Mutating a minibinder against a Vibrio TonB C-terminal domain-containing protein

The target, a TonB C-terminal domain-containing protein from Vibrio, is modelled with this sequence: MKRYVVTFMALVSLGFPALSDDAETNPLARKIKKQLQSKVSGRFDGYHGYCDVMIEMEHKGSKARIKRVSGTGDKKVCQYVKSNLKLGKRFRYQFPEKYIRLHISTG

The starting binder has 80 residues and four helices: MSEEHRERKRHMLEVIEELKSLLRKGKKKKMIEKFMDFAMMFAGGLSERFFEEMEKDLRSMSKSELKEFLDKFKEIVKRL

Co-folded model of the target and the binder:
């Protein structure tokens, strides 16, 4: 049964919005985006590219650690972004959301 | 803004080709994992349960069904 796959494809085919960026609604996402965007802009001055990043957090009490990071976009930009997100690094994080999605751009 | 749209579309098509390559190499699990990470970025409003069920759907599909899925998904992305 492929109900969920068909539903997902239907949503995409209707032209639903592009990738999510959580920085405006999630304080940790905003903090991480600010740090990443600063480093990426410095590293890739004059270069045009982007990375859509997914950070999976693992909650433990009032903190969470980076469990996994994946990225889609320009390979150079995504590789650099991922290298700056250390697995196991902990943050104060009391939002319930397990996933943090960010759009990081150069240029 | 039109330039960013074209770049996203190009990268989406690149991801689809990478997924097809993984499938051809018999790496079905890795193909599905990569697709799921990619898909979660599209639909931030869909629940974790939705994505868990979608992954179950994909895992139940044959190699030929997955190839057909990726071909159809590519055609949809081309039109975005």
């Amino acid at each position: 049964m492929k109900r969920y796959v068909v539903t997902f494809m239907a949503l995409v085919s209707l032209g639903f919005p592009a990738l999510s960026d959580d920085a405006e609604t999630n304080p940790l996402a905003r903090k991480i985006k600010k740090q990443l965007q600063s480093k990426v802009s410095g590293r890739f001055d004059g270069y045009h590219g982007y990375c859509d990043v997914m950070i999976e957090m693992e909650h433990k009490g009032s903190k969470a650690r980076i469990k996994r990071v994946s990225g889609t976009g320009d390979k150079k930009v995504c590789q650099y972004v991922k290298s700056n997100l250390k697995l196991g690094k902990r943050f104060r994080y009391q939002f319930p959301e397990k996933y943090i999605r960010l759009h990081i751009s150069t240029g | 803004m039109s330039e960013e749209h074209r770049e996203r579309k190009r990268h989406m098509l690149e991801v689809i080709e990478e997924l097809k390559s993984l499938l051809r190499k018999g790496k079905k699990k890795k193909m599905i994992e990569k697709f799921m990470d990619f898909a979660m970025m599209f639909a931030g409003g869909l629940s974790e349960r939705f994505f868990e069920e979608m992954e179950k759907d994909l895992r139940s599909m044959s190699k030929s069904e997955l190839k057909e899925f990726l071909d159809k998904f590519k055609e949809i992305v081309k039109r975005l």

The site has two parts. One is the target's largely hydrophobic N-terminal helix, whose Y4, V5, F8, M9 and V12 meet binder helices 2, 3 and 4. The other is a more polar surface of target strands, including Y50, D52, M54, R68 and Y99, which faces mainly binder helices 1 and 2.

Every structure and binding change described here is a computer prediction, not a measurement. Each variant is made from, and compared with, the best design so far, called the template.

The first variant, M41I, scores level with the starting design. Binder M41 lies against target D52, V53 and M54 and makes a backbone hydrogen bond to target S20. The branched isoleucine keeps target D52 and M54 and trades V53 for G71. Hydrogen bonds to target S20 disappear while binder E48 gains a salt bridge to target K98, so the changes may offset one another. The template stays.

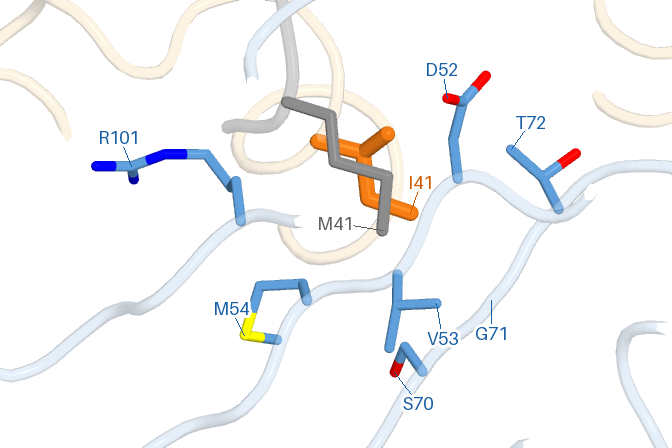
Binder M41I near target D52, V53, M54 and G71, with the old side chain gray, the new one orange and target residues blue. Throughout, dashed lines are the polar contacts of just the one model drawn; the text follows the consensus of the predictions, so the two can differ.

Combining M40K with D57E also leaves the ranking about the same, and neither is kept. The lysine adds a hydrogen bond to target Y99 but brings a positive charge near target R68. At binder position 57, glutamate, like aspartate, accepts hydrogen bonds from the backbone of target R3, Y4 and V5. Either acid suits the exposed amide groups at the start of a helix.

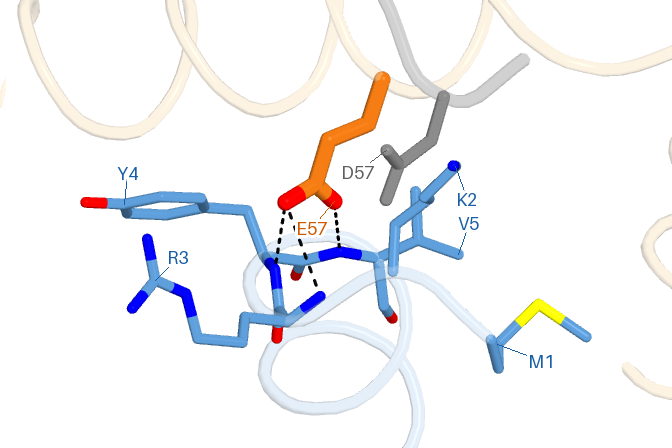
Binder D57E beside target K2, R3, Y4 and V5.

M41I with A43Y is predicted to bind better and becomes the template. Binder A43, in a loop, has no steady partner, whereas tyrosine reaches target F8, V12 and P17. Binder I41 spreads over target D52, M54 and S70 to T72, and binder R8 leaves target Y50 and D52 for F16 and P17. Since M41I alone was neutral, the gain probably comes from the ring covering hydrophobic surface, perhaps in cooperation with the isoleucine.

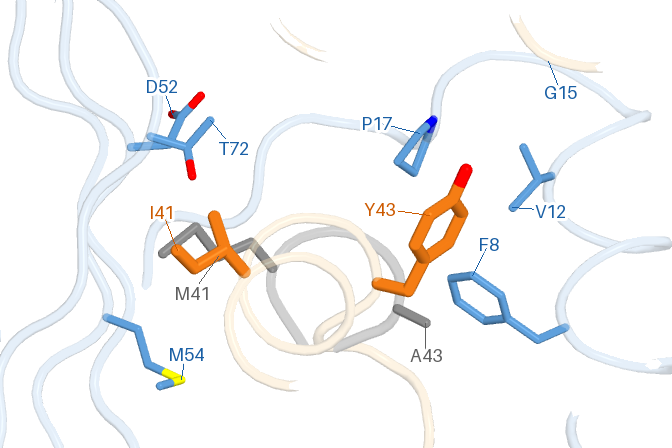
Binder M41I and A43Y among target F8, V12, P17, D52, M54 and T72.

D57E alone makes no appreciable difference to predicted affinity. The longer side chain leans on target K2, R3 and Y4 instead of K2 and V5, while keeping the hydrogen bonds to the same backbone. Capping this helix seems to tolerate the extra methylene. The template is unchanged.

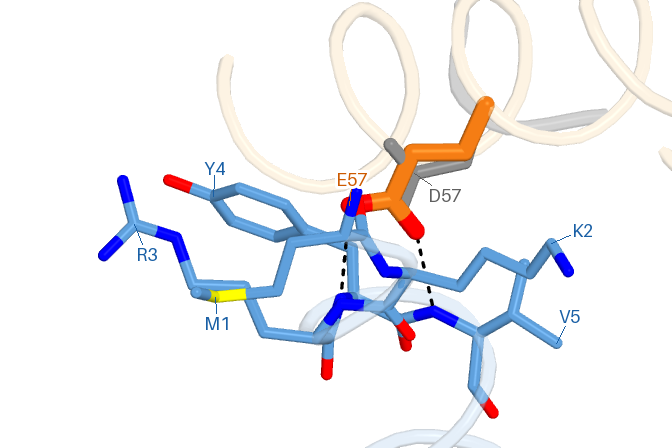
Binder D57E at target residues M1 to V5.

The variant carrying M40F, M54F and R59K scores far below the template. Binder F40 still touches target Y99, but loses methionine's contact with target M54 and the backbone hydrogen bond to target R101. Binder F54 retains target Y4, V5 and F8, and binder position 59 has no lasting contact in either form. Rigid rings may fit poorly where flexible methionines sat, but the loss cannot be assigned to one mutation.

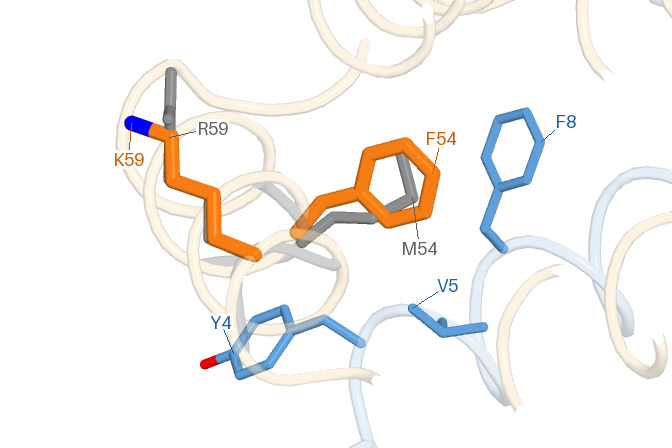
Binder M54F and R59K, shown with target Y4, V5 and F8.

With F73L, predicted affinity decreases. Both side chains, on binder helix 4, touch target V12, but binder K72 loses target M9 and binder M40 loses target M54. Leucine is hydrophobic but smaller, so the ring's bulk may help hold the surrounding interface in place.

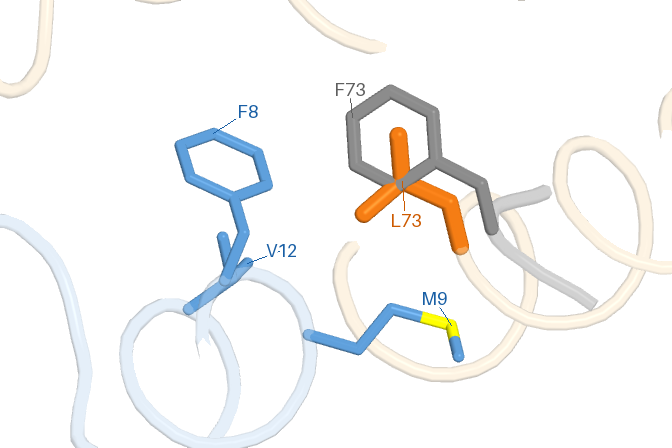
Binder F73L next to target F8, M9 and V12.

Together, E7M, E33K and D57E rank higher, and all three enter the template. Binder E7 only grazes target H48 and Y50, while methionine settles against H48, G49 and Y50, an aromatic patch suited to a nonpolar chain. Binder position 33 has no regular partner before or after, and E57 preserves the helix cap. Binder F73 also replaces K72 against target M9. E7M is a plausible source of the gain, though it is not tested alone.

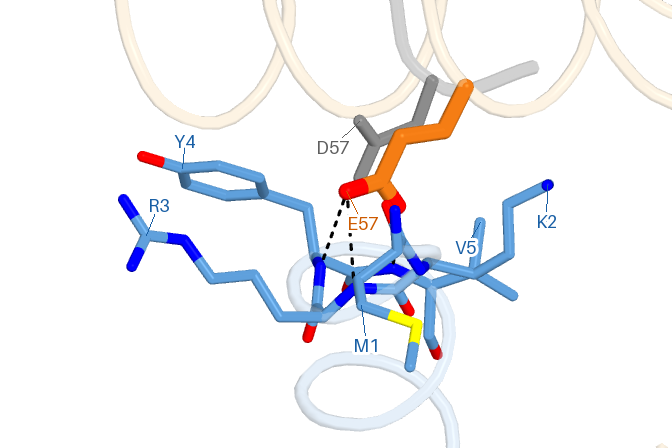
Binder D57E with target K2, R3, Y4 and V5.

M54L scores on a par with the template and is not adopted. On binder helix 3, leucine meets the same target residues as methionine, Y4, V5 and F8, and binder F73 picks up target F8. An aliphatic side chain of similar size apparently serves equally well.

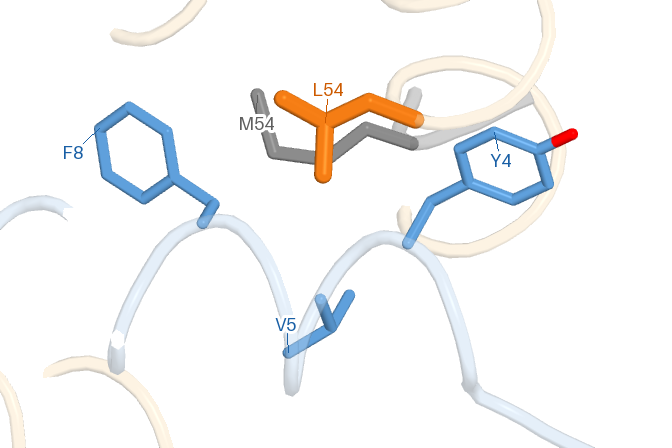
Binder M54L against target Y4, V5 and F8.

I41V with Y43P is predicted to bind far worse. Valine, one carbon smaller, keeps target D52 but gives up M54, S70, G71 and T72. Proline merely brushes the target where tyrosine covered F8, V12 and P17, and it also restricts the loop backbone. Packing thins on both parts of the site, and either mutation could be responsible.

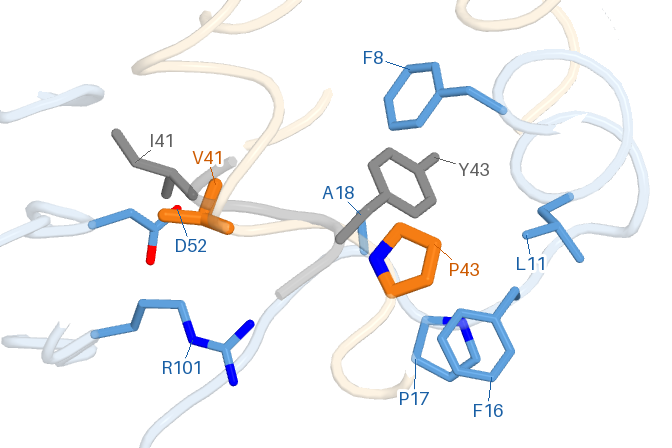
Binder I41V and Y43P near target F8, P17, A18, D52 and R101.

The pair A39Y and I76T ranks far lower. The immediate partners are unchanged: target F8 for binder position 39, and target M9, V12 and S13 for position 76. Nearby, binder M40 loses its hydrogen bond to target R101, and binder L46 loses target L11. Tyrosine may crowd a space sized for alanine, or threonine's hydroxyl may suit the mostly nonpolar surface poorly. This variant cannot separate the two.

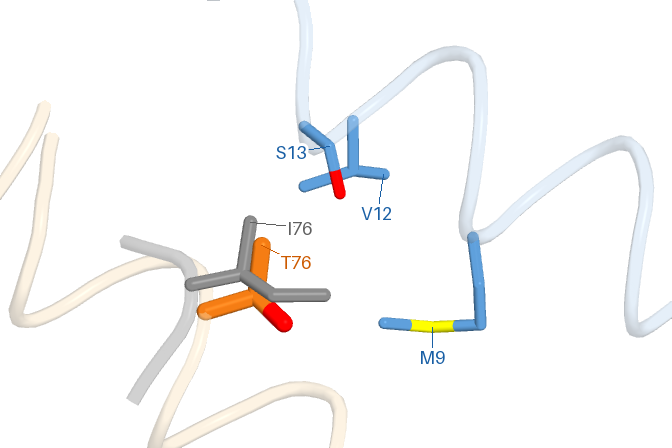
Binder I76T beside target M9, V12 and S13.

M54R brings a large decrease in predicted affinity. The binder's methionine nestles among target Y4, V5 and F8, whereas arginine touches only T7. Binder helix 2 also loses contacts with target M54 and S70. Given that leucine was tolerated, the likely problem is a long, charged side chain in a hydrophobic space.

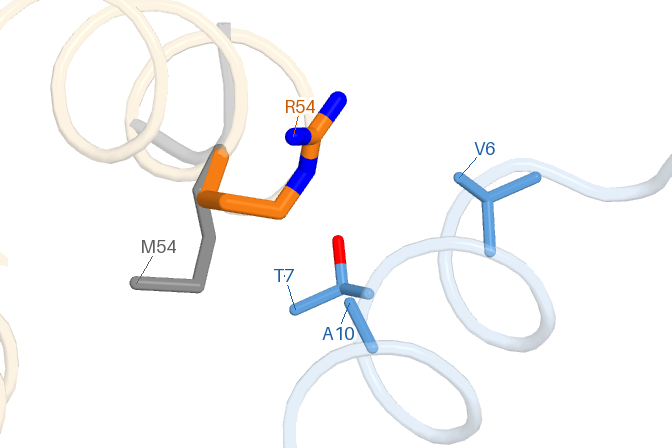
Binder M54R near target V6, T7 and A10, with the old binder laid onto the new pose.

M7R combined with M54L scores below the template. Binder R7 keeps target Y50 but loses H48 and G49, while L54 again reproduces methionine's contacts. Because M54L alone was neutral on this template, the loss points to position 7, where arginine seems to cover the aromatic patch less well.

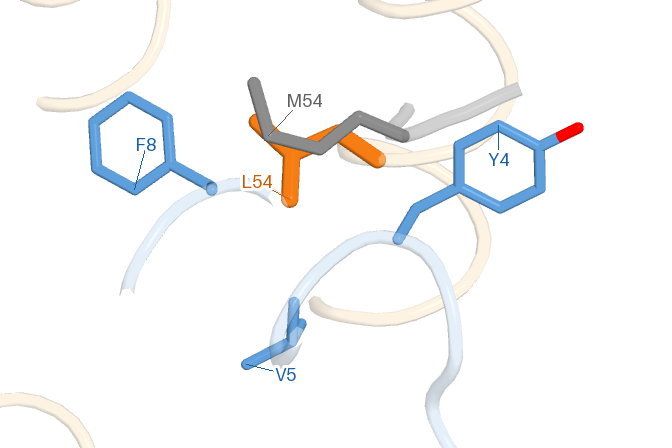
Binder M54L with target Y4, V5 and F8.

F42E is predicted to bind far better and becomes the template. At the end of binder helix 2, phenylalanine rests on target P17. Glutamate gives that up and sits near target D52, where like charges should repel. Elsewhere, binder E18 gains a salt bridge to target K75, which may reflect a small adjustment of the pose. The local contacts do not explain so large a gain.

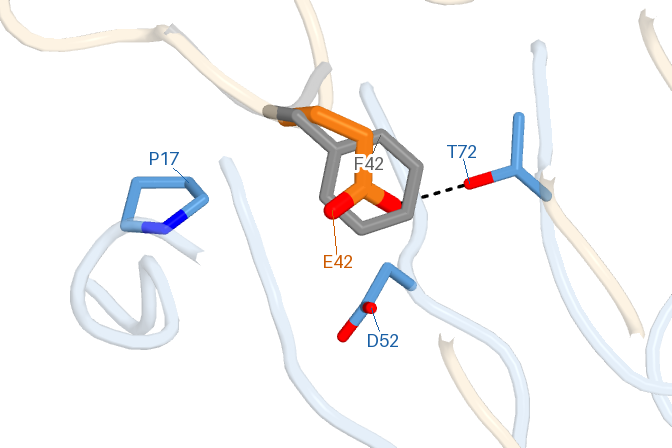
Binder F42E near target P17, D52 and T72.

A variant with R8Y, H11K and E42H ranks far lower. Binder R8 lies along target F16, L19 and Y50 and donates a hydrogen bond to the P17 backbone, while tyrosine only skims F16 and A18. Binder K11 forms a salt bridge to target D52 but loses histidine's hold on G73 and D74. Binder H42 touches target D52, and the bridge to target K75 disappears. Better-looking charge pairing around target D52 is evidently not enough, though the individual costs are unknown.

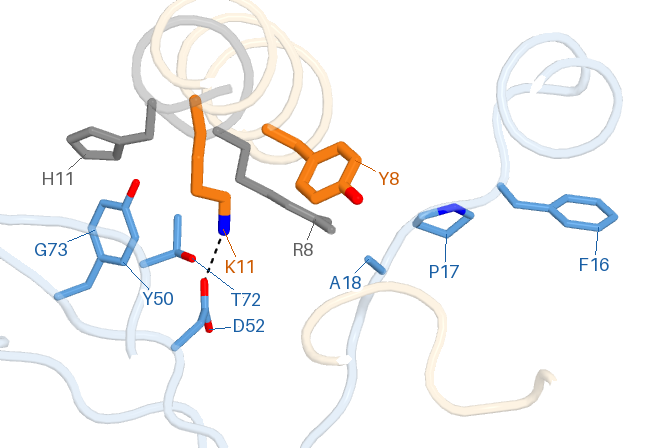
Binder R8Y and H11K among target F16, P17, Y50, D52 and G73.

K33Q leaves predicted affinity essentially where it was, so the template keeps its lysine. Binder K33 now lies near target R68, another positive charge, and neutral glutamine makes only glancing contact there. Any repulsion is presumably weak, as is common between flexible surface side chains.

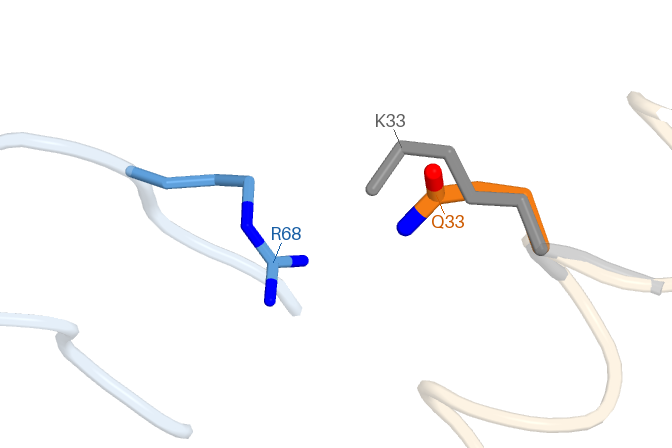
Binder K33Q beside target R68.

R8S, K9M and E18W together score far below the template. Of arginine's target partners, the short serine retains only Y50. Binder M9 lacks lysine's contact with target F16, and binder W18 cannot form the salt bridge to target K75. Binder H5 and M12 also leave target F16. Helix 1 appears to lose much of its grip, but no single mutation can be blamed.

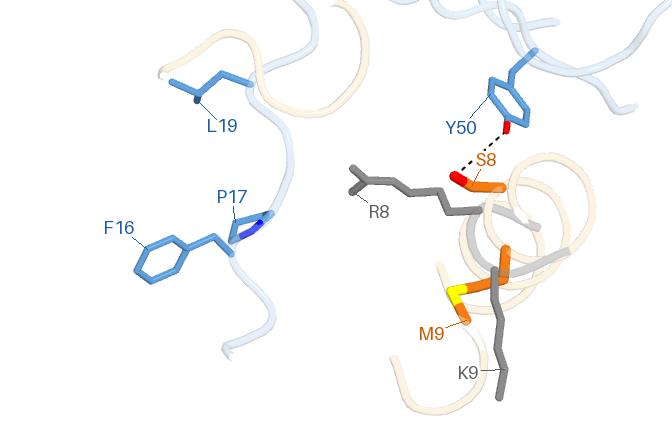
Binder R8S and K9M near target F16, P17, L19 and Y50.

F50E is predicted to bind worse. The ring on binder helix 3 spans target Y4, T7 and F8, whereas glutamate reaches only Y4. A carboxylate is probably a poor cover for this largely nonpolar face of the target helix.

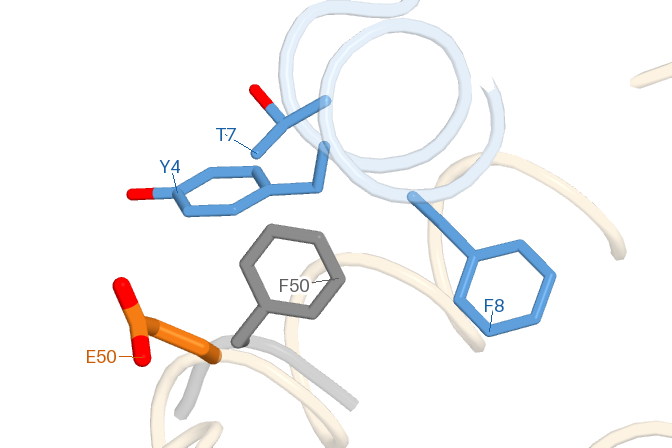
Binder F50E against target Y4, T7 and F8.

R8D ranks lower than the template. Aspartate touches target Y50 and gains a backbone hydrogen bond there, but lacks arginine's contacts with target F16, P17 and L19. Binder H5 also loses target F16, and binder M7 shifts from target H48 and Y50 to T72. This single mutation suggests that arginine's reach and hydrogen-bond donors help position helix 1.

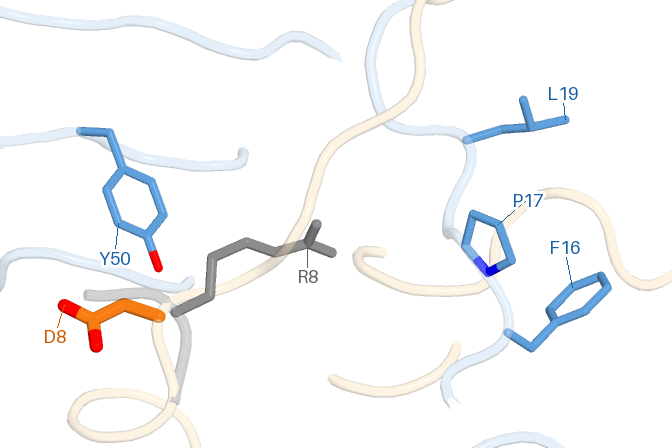
Binder R8D with target F16, P17, L19 and Y50.

With M7Q, M54L and F73L, predicted affinity decreases. Binder Q7 loses target H48, binder L73 loses target M9, and binder L54 keeps its usual partners. The hydrogen bond from binder H11 to target G73 also goes. On earlier templates F73L alone was harmful and M54L neutral, so F73L probably contributes, while the share of M7Q is uncertain.

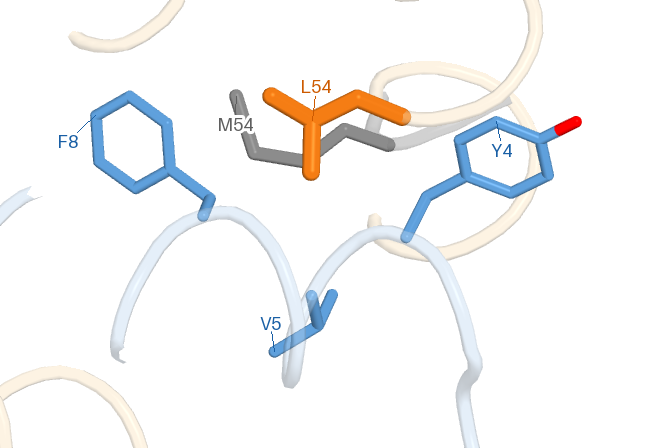
Binder M54L beside target Y4, V5 and F8.

The best design overall is the template established by F42E, which carries E7M, E33K, M41I, F42E, A43Y and D57E. It ranks far above the starting design, and its interface is predicted with confidence. Its sequence is: MSEEHRMRKRHMLEVIEELKSLLRKGKKKKMIKKFMDFAMIEYGGLSERFFEEMEKELRSMSKSELKEFLDKFKEIVKRL

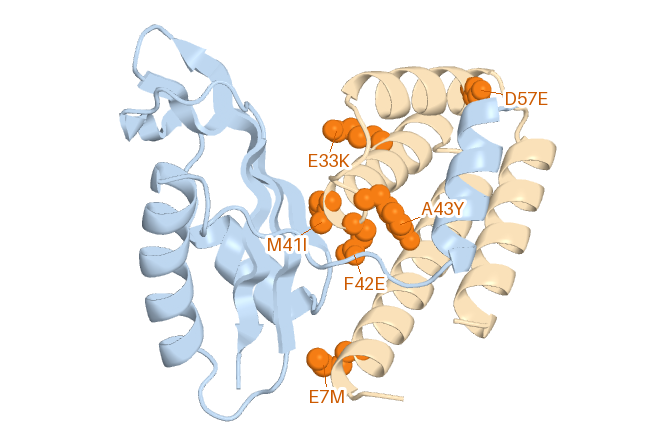
The final complex, with the target pale blue, the binder pale orange and the side chains that differ from the start as orange spheres.

Along the target's N-terminal helix, the predictions favor hydrophobic cover of the right size: binder Y43 against target F8, V12 and P17, phenylalanines at binder positions 50 and 73, and methionine or leucine at 54. Either aspartate or glutamate at binder position 57 caps the helix. Charge at binder position 50 or 54 is disfavored, as is shrinking 73 to leucine. Binder A39 and I76 are safest retained, although they were only changed together.

Across the target's strands and neighboring loops, the predictions favor binder M7 on target H48 and Y50, and the long binder R8 reaching target F16 and P17. Arginine at binder position 7 and aspartate at 8 are best avoided. Isoleucine is accepted at binder position 41, and 33 takes lysine or glutamine. Binder H11, E18 and M40 also carry contacts, though none was tested alone. Finally, the predictions strongly favor glutamate over phenylalanine at binder position 42 despite the nearby target D52, a preference that simple charge matching would miss.